The target is a bacterial L-2-amino-thiazoline-4-carboxylic acid hydrolase.

Target sequence: MSIFEKIDKADLKELLIKNWMTHDAMWLYHCVNECGIDKMNTINQAAVKSMASIEIQRIRKLLGIPKDKKIETIEELMAIMETAMEIVKGDFMDFTYSATPEGVLSWKWNKCFAYDGIKSLGLLDDYKCGILIRINSWLDTLGIKYEITPVIDKCIMHTKGRCEGEYRIFL

Starting minibinder: MELIRPFEFLSKDGTGDLDALFKDDDGNEVFLDADFEYDKDTNDLHVYFDEEMRDQAEVVQEYYEEEGYTVHLHVVDR

This is the structural model for those sequences.
Amino acid sequence: MSIFEKIDKADLKELLIKNWMTHDAMWLYHCVNECGIDKMNTINQAAVKSMASIEIQRIRKLLGIPKDKKIETIEELMAIMETAMEIVKGDFMDFTYSATPEGVLSWKWNKCFAYDGIKSLGLLDDYKCGILIRINSWLDTLGIKYEITPVIDKCIMHTKGRCEGEYRIFL
Amino acid sequence: MELIRPFEFLSKDGTGDLDALFKDDDGNEVFLDADFEYDKDTNDLHVYFDEEMRDQAEVVQEYYEEEGYTVHLHVVDR
């Protein structure tokens, strides 16, 4: 009996998410050590942007949505976004979101794995957010026009004391 | 012994893993594999670790106590 048959799928998924997040953390740490925080920020944001673009197309395919199908309603968009969030979320992540029919997507990160790790390294003043870059890349790849408030630059949890905001979606 | 970073894999019910990476005085990486129980009502943090990792657990304790937690160290057999 393979390990895949012996372990609950939810537990196996959680392990994979933990390993992914550990991989990201160790890459970030060693990049900073080898080439400094500025180079690490550039590499990280580029890698996240590229990965997220590929990732959301794989999820669209998983859902059976044709690549050329135009997303015309908030309901259609959120079906994709909610699936993506469910797939990538580990139990140790604490964020919430909601969308209005008019296209206001409110979000809040109560516990951010990246914030906690960068804080422990003493690098919060210089770190630039990679988490919301992932979400932006999903929207960009899906052909969605949007505005995000606040503007993404450094870590919002650090600069504002709370990581929360909204997307205004224009369909 | 220098704490590089904790990895908090804590679910909303307050249970999960606390893993942590350290660098010892010789520059070697050392890994703490601990279980975590957090009581949000009392702000008590329970860390379960192997005796051989006591020094690392004590560094973790100092880190979280500076963050305002009440930390309880529990040696377990794994």

All structures and effects here are computed predictions, and none has been confirmed by experiment.

## Design 1: R5K+F9M

In the binder's first strand, R5 rests against target A25, F113 and G117, and F9 against target K18, F92 and F113. Replacing both is predicted to destabilize the complex, so the starting sequence remains the working design. The variant has no reliable placement. Methionine may suit the target's phenylalanines less well than a flat ring does.

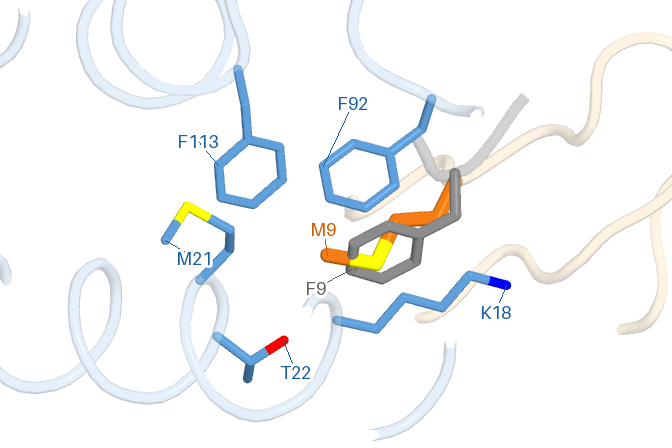
F9M near target K18, F92 and F113, with the old side chain gray, the new one orange and target residues blue. These views use one predicted model apiece and draw its polar contacts as dashes; only those that persist from model to model count as bonds in the text.

## Design 2: F9Y+D17Y

Binder F9 lies against the target's phenylalanines, while D17, in the second strand, forms a salt bridge with target K18. The double tyrosine design comes out behind in the prediction and is dropped. Its position is uncertain, but losing the charge pair or burying a hydroxyl could each be costly.

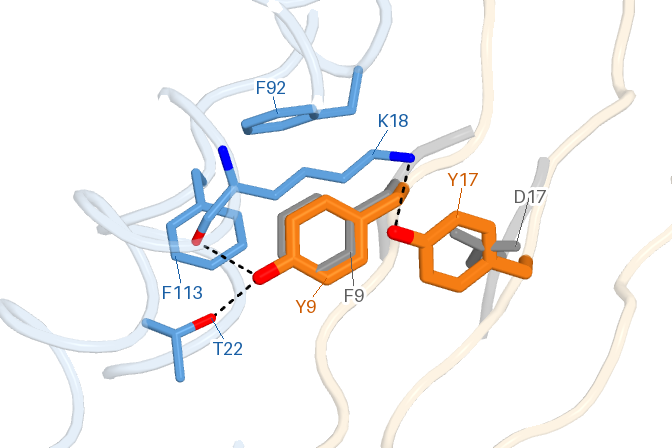
F9Y+D17Y beside target K18, F92 and F113.

## Design 3: F7Y+S11K+D17Y

Binder F7 contacts target T22, A25, M26 and F113, S11 grazes target D91, and D17 pairs with target K18. The prediction puts this design behind, and it is discarded. No clear binding geometry emerges. Tyrosine may be too polar for the mostly greasy patch under F7, and the K18 bridge is again forfeited.

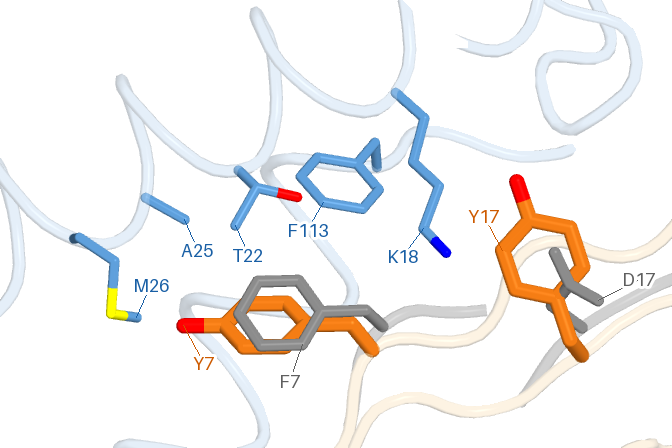
F7Y+D17Y with target K18, T22, M26 and F113.

## Design 4: I4W+F7H+E8Q

Binder I4 leans on target Y29, F7 covers the patch around target M26, and E8 bridges to target K111 while lying near the like-charged D116. Together the replacements are predicted to destabilize the complex and are not kept. The docking is unresolved, though the smaller, more polar histidine is a plausible liability.

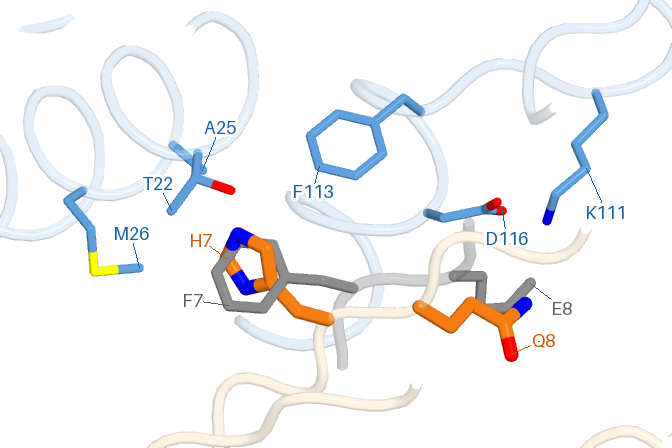
F7H+E8Q near target M26, K111, F113 and D116.

## Design 5: F9V+D17E

Binder F9 and D17 both meet target K18, through packing and charge respectively. This pair comes out behind in the prediction, leaving the working design unchanged. There is no dependable arrangement to inspect. Glutamate preserves the charge, so suspicion falls on valine's short reach, although the longer acid could also fit poorly.

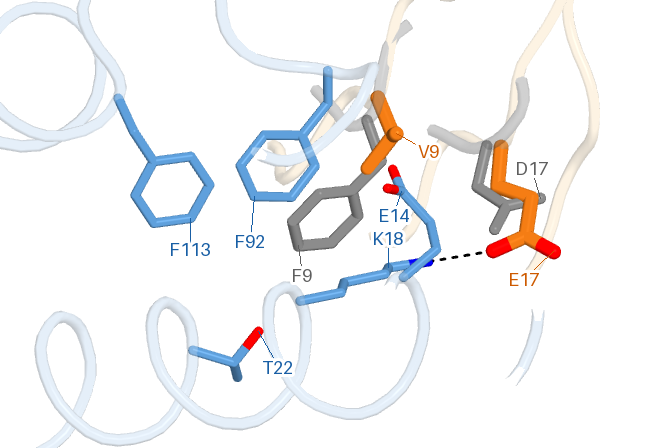
F9V+D17E around target K18, F92 and F113.

## Design 6: R5H+E8I

Binder R5 lies across target A25, F113 and G117, and E8 pairs with target K111. A less stable complex is predicted, and neither replacement stays. With no settled placement, the cause is unclear. The design may give up arginine's packing and the salt bridge without gaining anything in return.

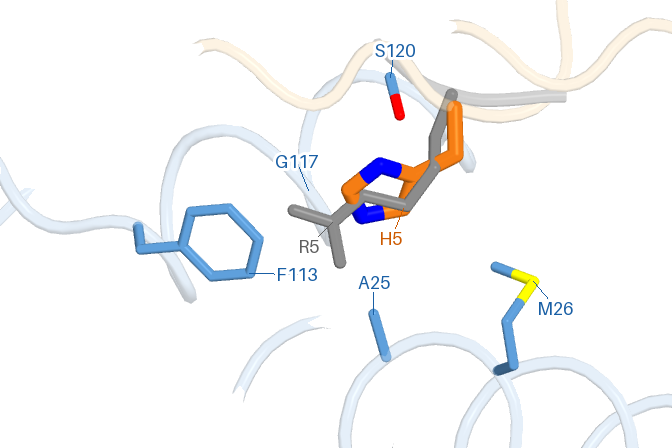
R5H beside target A25, F113 and G117.

## Design 7: E8D+F9S

Binder E8 sits between target K111 and D116, next to F9 and its aromatic contacts. Shortening both is predicted to destabilize the complex, so the design is set aside. Its orientation cannot be trusted, but aspartate retains the charge, whereas serine would probably leave target F92 and F113 uncovered.

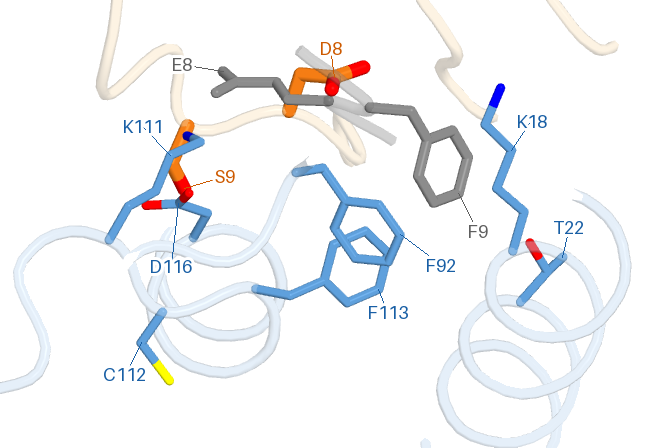
E8D+F9S laid onto the earlier design's pose, near target F92, K111, F113 and D116.

## Design 8: L10M+Y63M+E67H

Binder L10 brushes target D91 and F92. On the binder's helix, Y63 just reaches target S120 and E67 forms a salt bridge with target K119. The design falls behind in the prediction and is dropped. It finds no convincing fit, and any of the replacements could be responsible, including through effects on the binder's own fold.

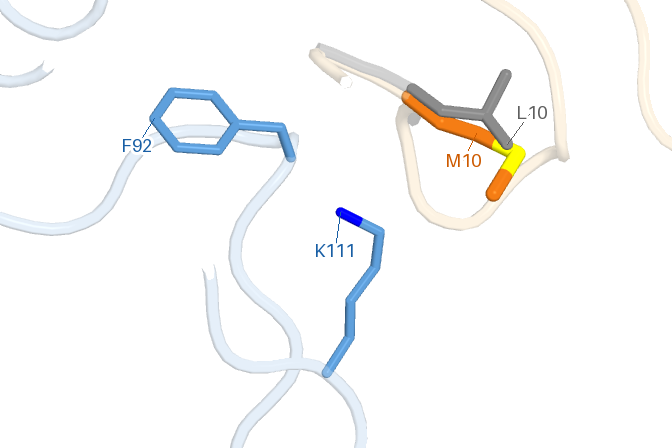
L10M near target F92 and K111.

## Design 9: L10I+D17W

Binder L10 has only glancing contact with target D91 and F92, while D17 holds target K18. These replacements are predicted to destabilize the complex and go no further. The placement is again doubtful. Tryptophan cannot supply the negative charge that lysine attracts, which may contribute.

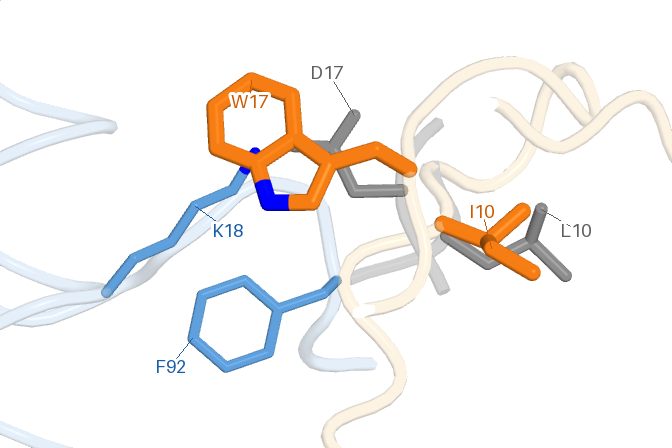
L10I+D17W beside target K18 and F92.

## Design 10: I4V+L10V+Y63N

Binder I4 meets target Y29, L10 skims target D91 and F92, and Y63 skims target S120. The design comes out far behind in the prediction and is rejected. No credible docking results, and such light contacts do not explain so large a loss. Shrinking all three side chains might loosen the binder's own packing.

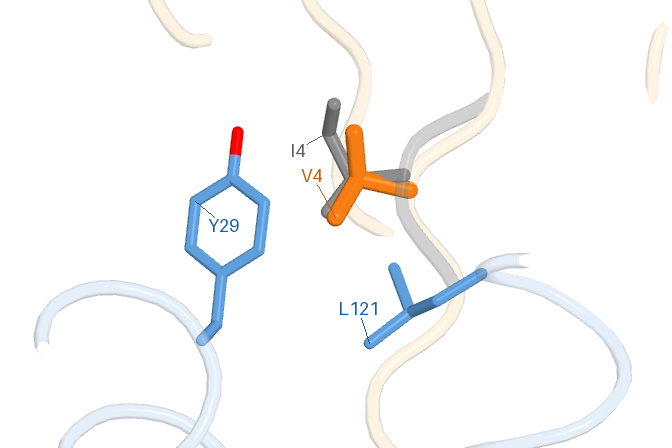
I4V next to target Y29 and L121.

## Design 11: R5Y+P6V

Binder R5 contacts target A25, F113 and G117, and P6 scarcely reaches target S120. The pair is predicted to stabilize the complex, and this becomes the working design.

Y5 lies against target A25, M26, G117 and L121. V6 packs against target S120 and forms a backbone hydrogen bond with it. Binder E8 and E67 also gain packing with target D116 and K119, respectively. Removing proline frees a backbone NH and may let the strand settle closer, while losing arginine's charge may suit this nonpolar patch.

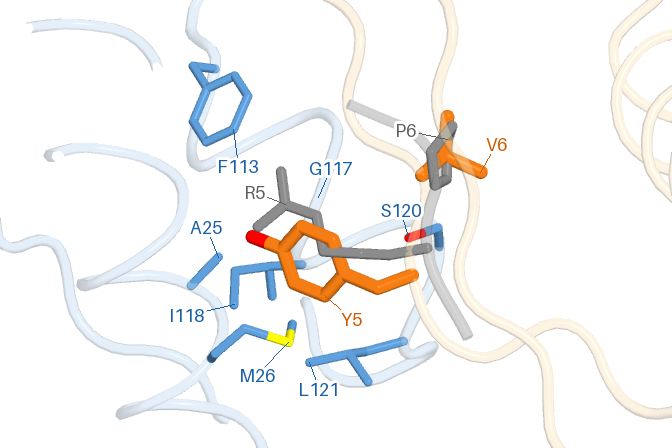
R5Y+P6V with target A25, M26, G117, S120 and L121.

## Design 12: Y5G+F7W+D19V

Binder Y5 covers target A25, M26, G117 and L121, beside F7 on target T22, M26 and F113. Binder D19 has no lasting target contact. This design comes out ahead in the prediction and takes over as the working design.

W7 spans target A25, M26, F113 and L121, while G5 only grazes target S120 and L121, and V19 stays clear. Binder L21 shifts from target M26 to Y29, binder F31 picks up M26, and the added packing by E8 and E67 disappears. Glycine may make room for one large ring to cover a patch that two shared.

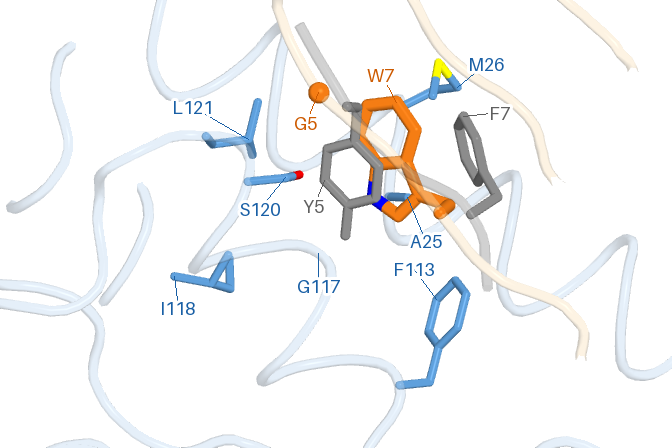
Y5G+F7W against target A25, M26, F113 and L121.

## Design 13: V6D+E8D

Binder V6 hydrogen-bonds through its backbone to target S120, and E8 bridges to target K111 near D116. The prediction is essentially level, so the working design stands. Both interactions survive, as does the like charge near D116, and binder S11 gains packing with target D91. The S120 bond probably tolerates the change because it uses the binder's main chain.

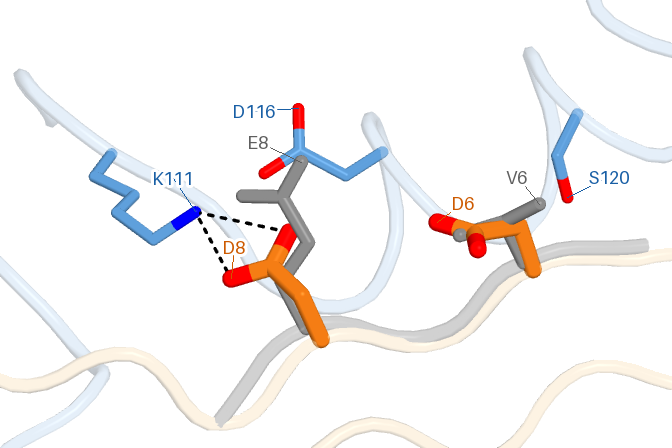
V6D+E8D near target K111, D116 and S120.

## Design 14: W7F+E67Q

Binder W7 sits on target A25, M26, F113 and L121, and E67 pairs with target K119. Predicted stability hardly moves, and the replacements are not adopted. F7 retains those contacts and adds target G117, while Q67 only brushes K119. Unless the effects cancel, either ring serves here and this salt bridge adds little.

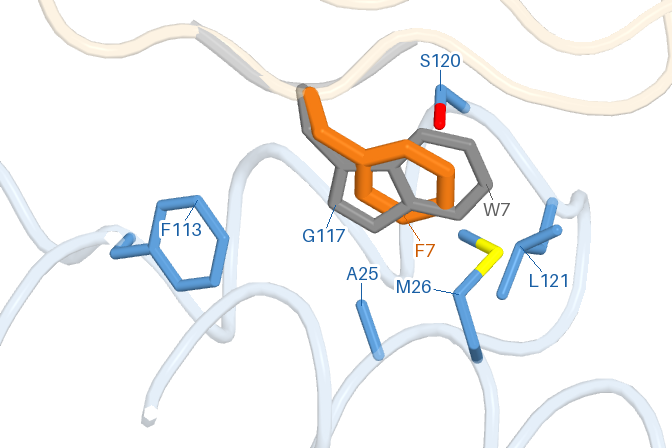
W7F among target A25, M26, F113, G117 and L121.

## Design 15: V6L+L21F+E67I

Binder V6 bonds to target S120, L21 rests on target Y29, and E67 bridges to target K119. The combination is predicted to destabilize the complex and is dropped.

L6 keeps the backbone bond and packs against S120, but I67 loses touch with the target. F21 trades Y29 for target M26, while binder W7 leaves M26 and gains target G117. The new phenylalanine may be crowding the tryptophan off part of its patch.

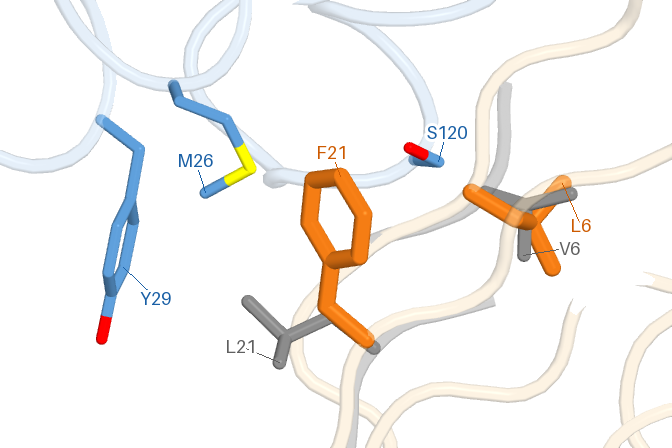
V6L+L21F beside target M26, Y29 and S120.

## Design 16: L10K+K12D+D17Q

Binder L10 lightly touches target D91, F92 and K111, loop residue K12 lies against target D94, and D17 pairs with target K18. In the prediction this design comes out behind, so it is not retained.

K10 makes a backbone hydrogen bond to K111. D12 bridges to K111 too, but sits near the like-charged D94, and binder E8 loses its own K111 bridge. Q17 hardly reaches K18. The new bonds apparently fail to offset the repulsion and lost charge pairs.

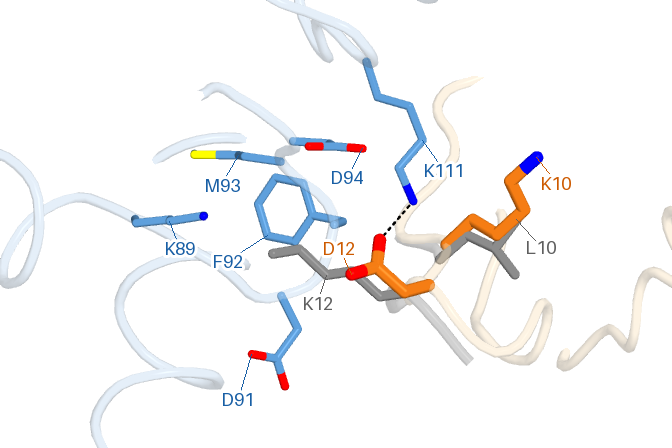
L10K+K12D near target D91, F92, D94 and K111.

## Design 17: E8P+S11A+E29L

Binder E8 pairs with target K111 close to D116, S11 grazes target D91, and E29, in the third strand, grazes target Y29 and H30. The replacements are predicted to stabilize the complex and enter the working design.

P8 packs against D116, and binder W7 extends to target G117. A11 brushes D91 and K111, while L29 remains marginal. Relieving the repulsion from D116 and stiffening the strand may outweigh the lost bridge, though proline's share is not isolated.

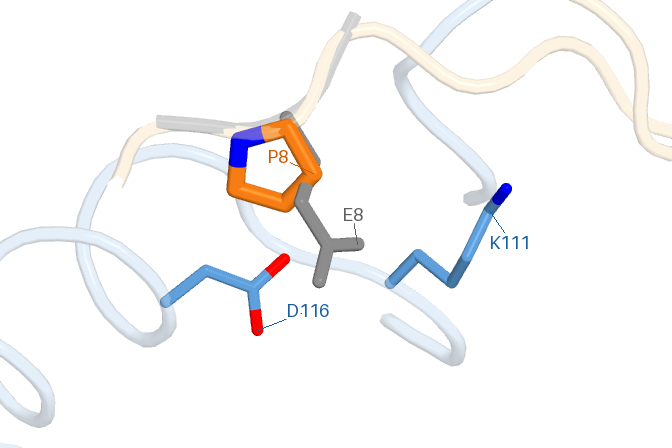
E8P beside target K111 and D116.

## Design 18: L3F+F36A

Neither L3, in the binder's first strand, nor F36, in its third, has a persistent target contact. The design comes out ahead in the prediction, and both replacements are kept. F3 just reaches target S120 and A36 touches no target residue, so the contacts do not explain the gain.

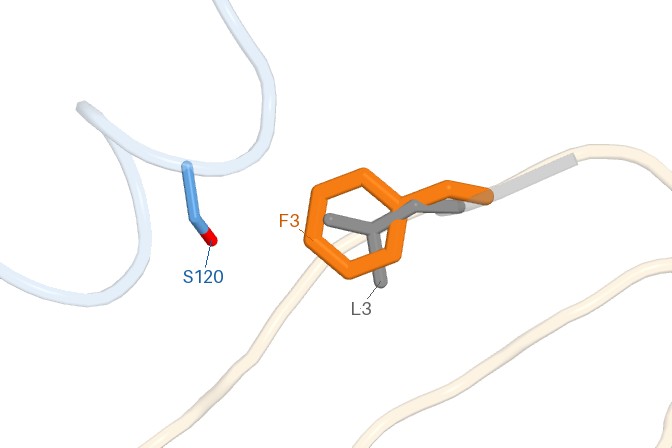
L3F near target S120.

## What the predictions favor

Design 18 is the best overall, far ahead of the start in the prediction and with a confidently modelled interface.

Final sequence: MEFIGVWPFLAKDGTGDLVALFKDDDGNLVFLDADAEYDKDTNDLHVYFDEEMRDQAEVVQEYYEEEGYTVHLHVVDR

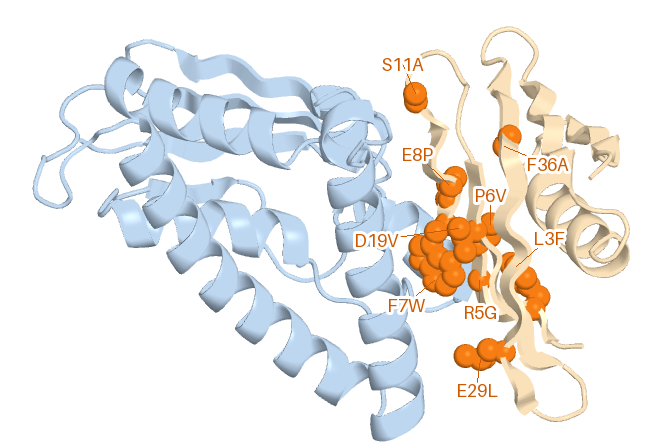
The final complex, with the target pale blue, the binder pale orange and side chains that differ from the start as orange spheres.

Because replacements came in groups, preferences at single positions are inferences. The predictions favor a first strand carrying nonpolar aromatic rings: tryptophan or phenylalanine at binder position 7 for target A25, M26, F113, G117 and L121, and phenylalanine at 9 for target K18, F92 and F113. Glycine at 5 leaves room beside them, position 6 benefits from a backbone able to bond with target S120, and proline at 8 suits the approach to target D116.

Binder I4, L21 and F31 supply hydrophobic cover for target Y29 and M26, with A11 on target D91 and Y63 on target S120. At the edges, D17 pairs with target K18, while E67's bridge to target K119 appears more dispensable.

The predictions discourage polar rings at binder position 7, extra bulk at 21 and an acid at 12 facing target D94. Every design that replaces binder I4, F9, L10, D17 or Y63 comes out behind, so these are best left in place.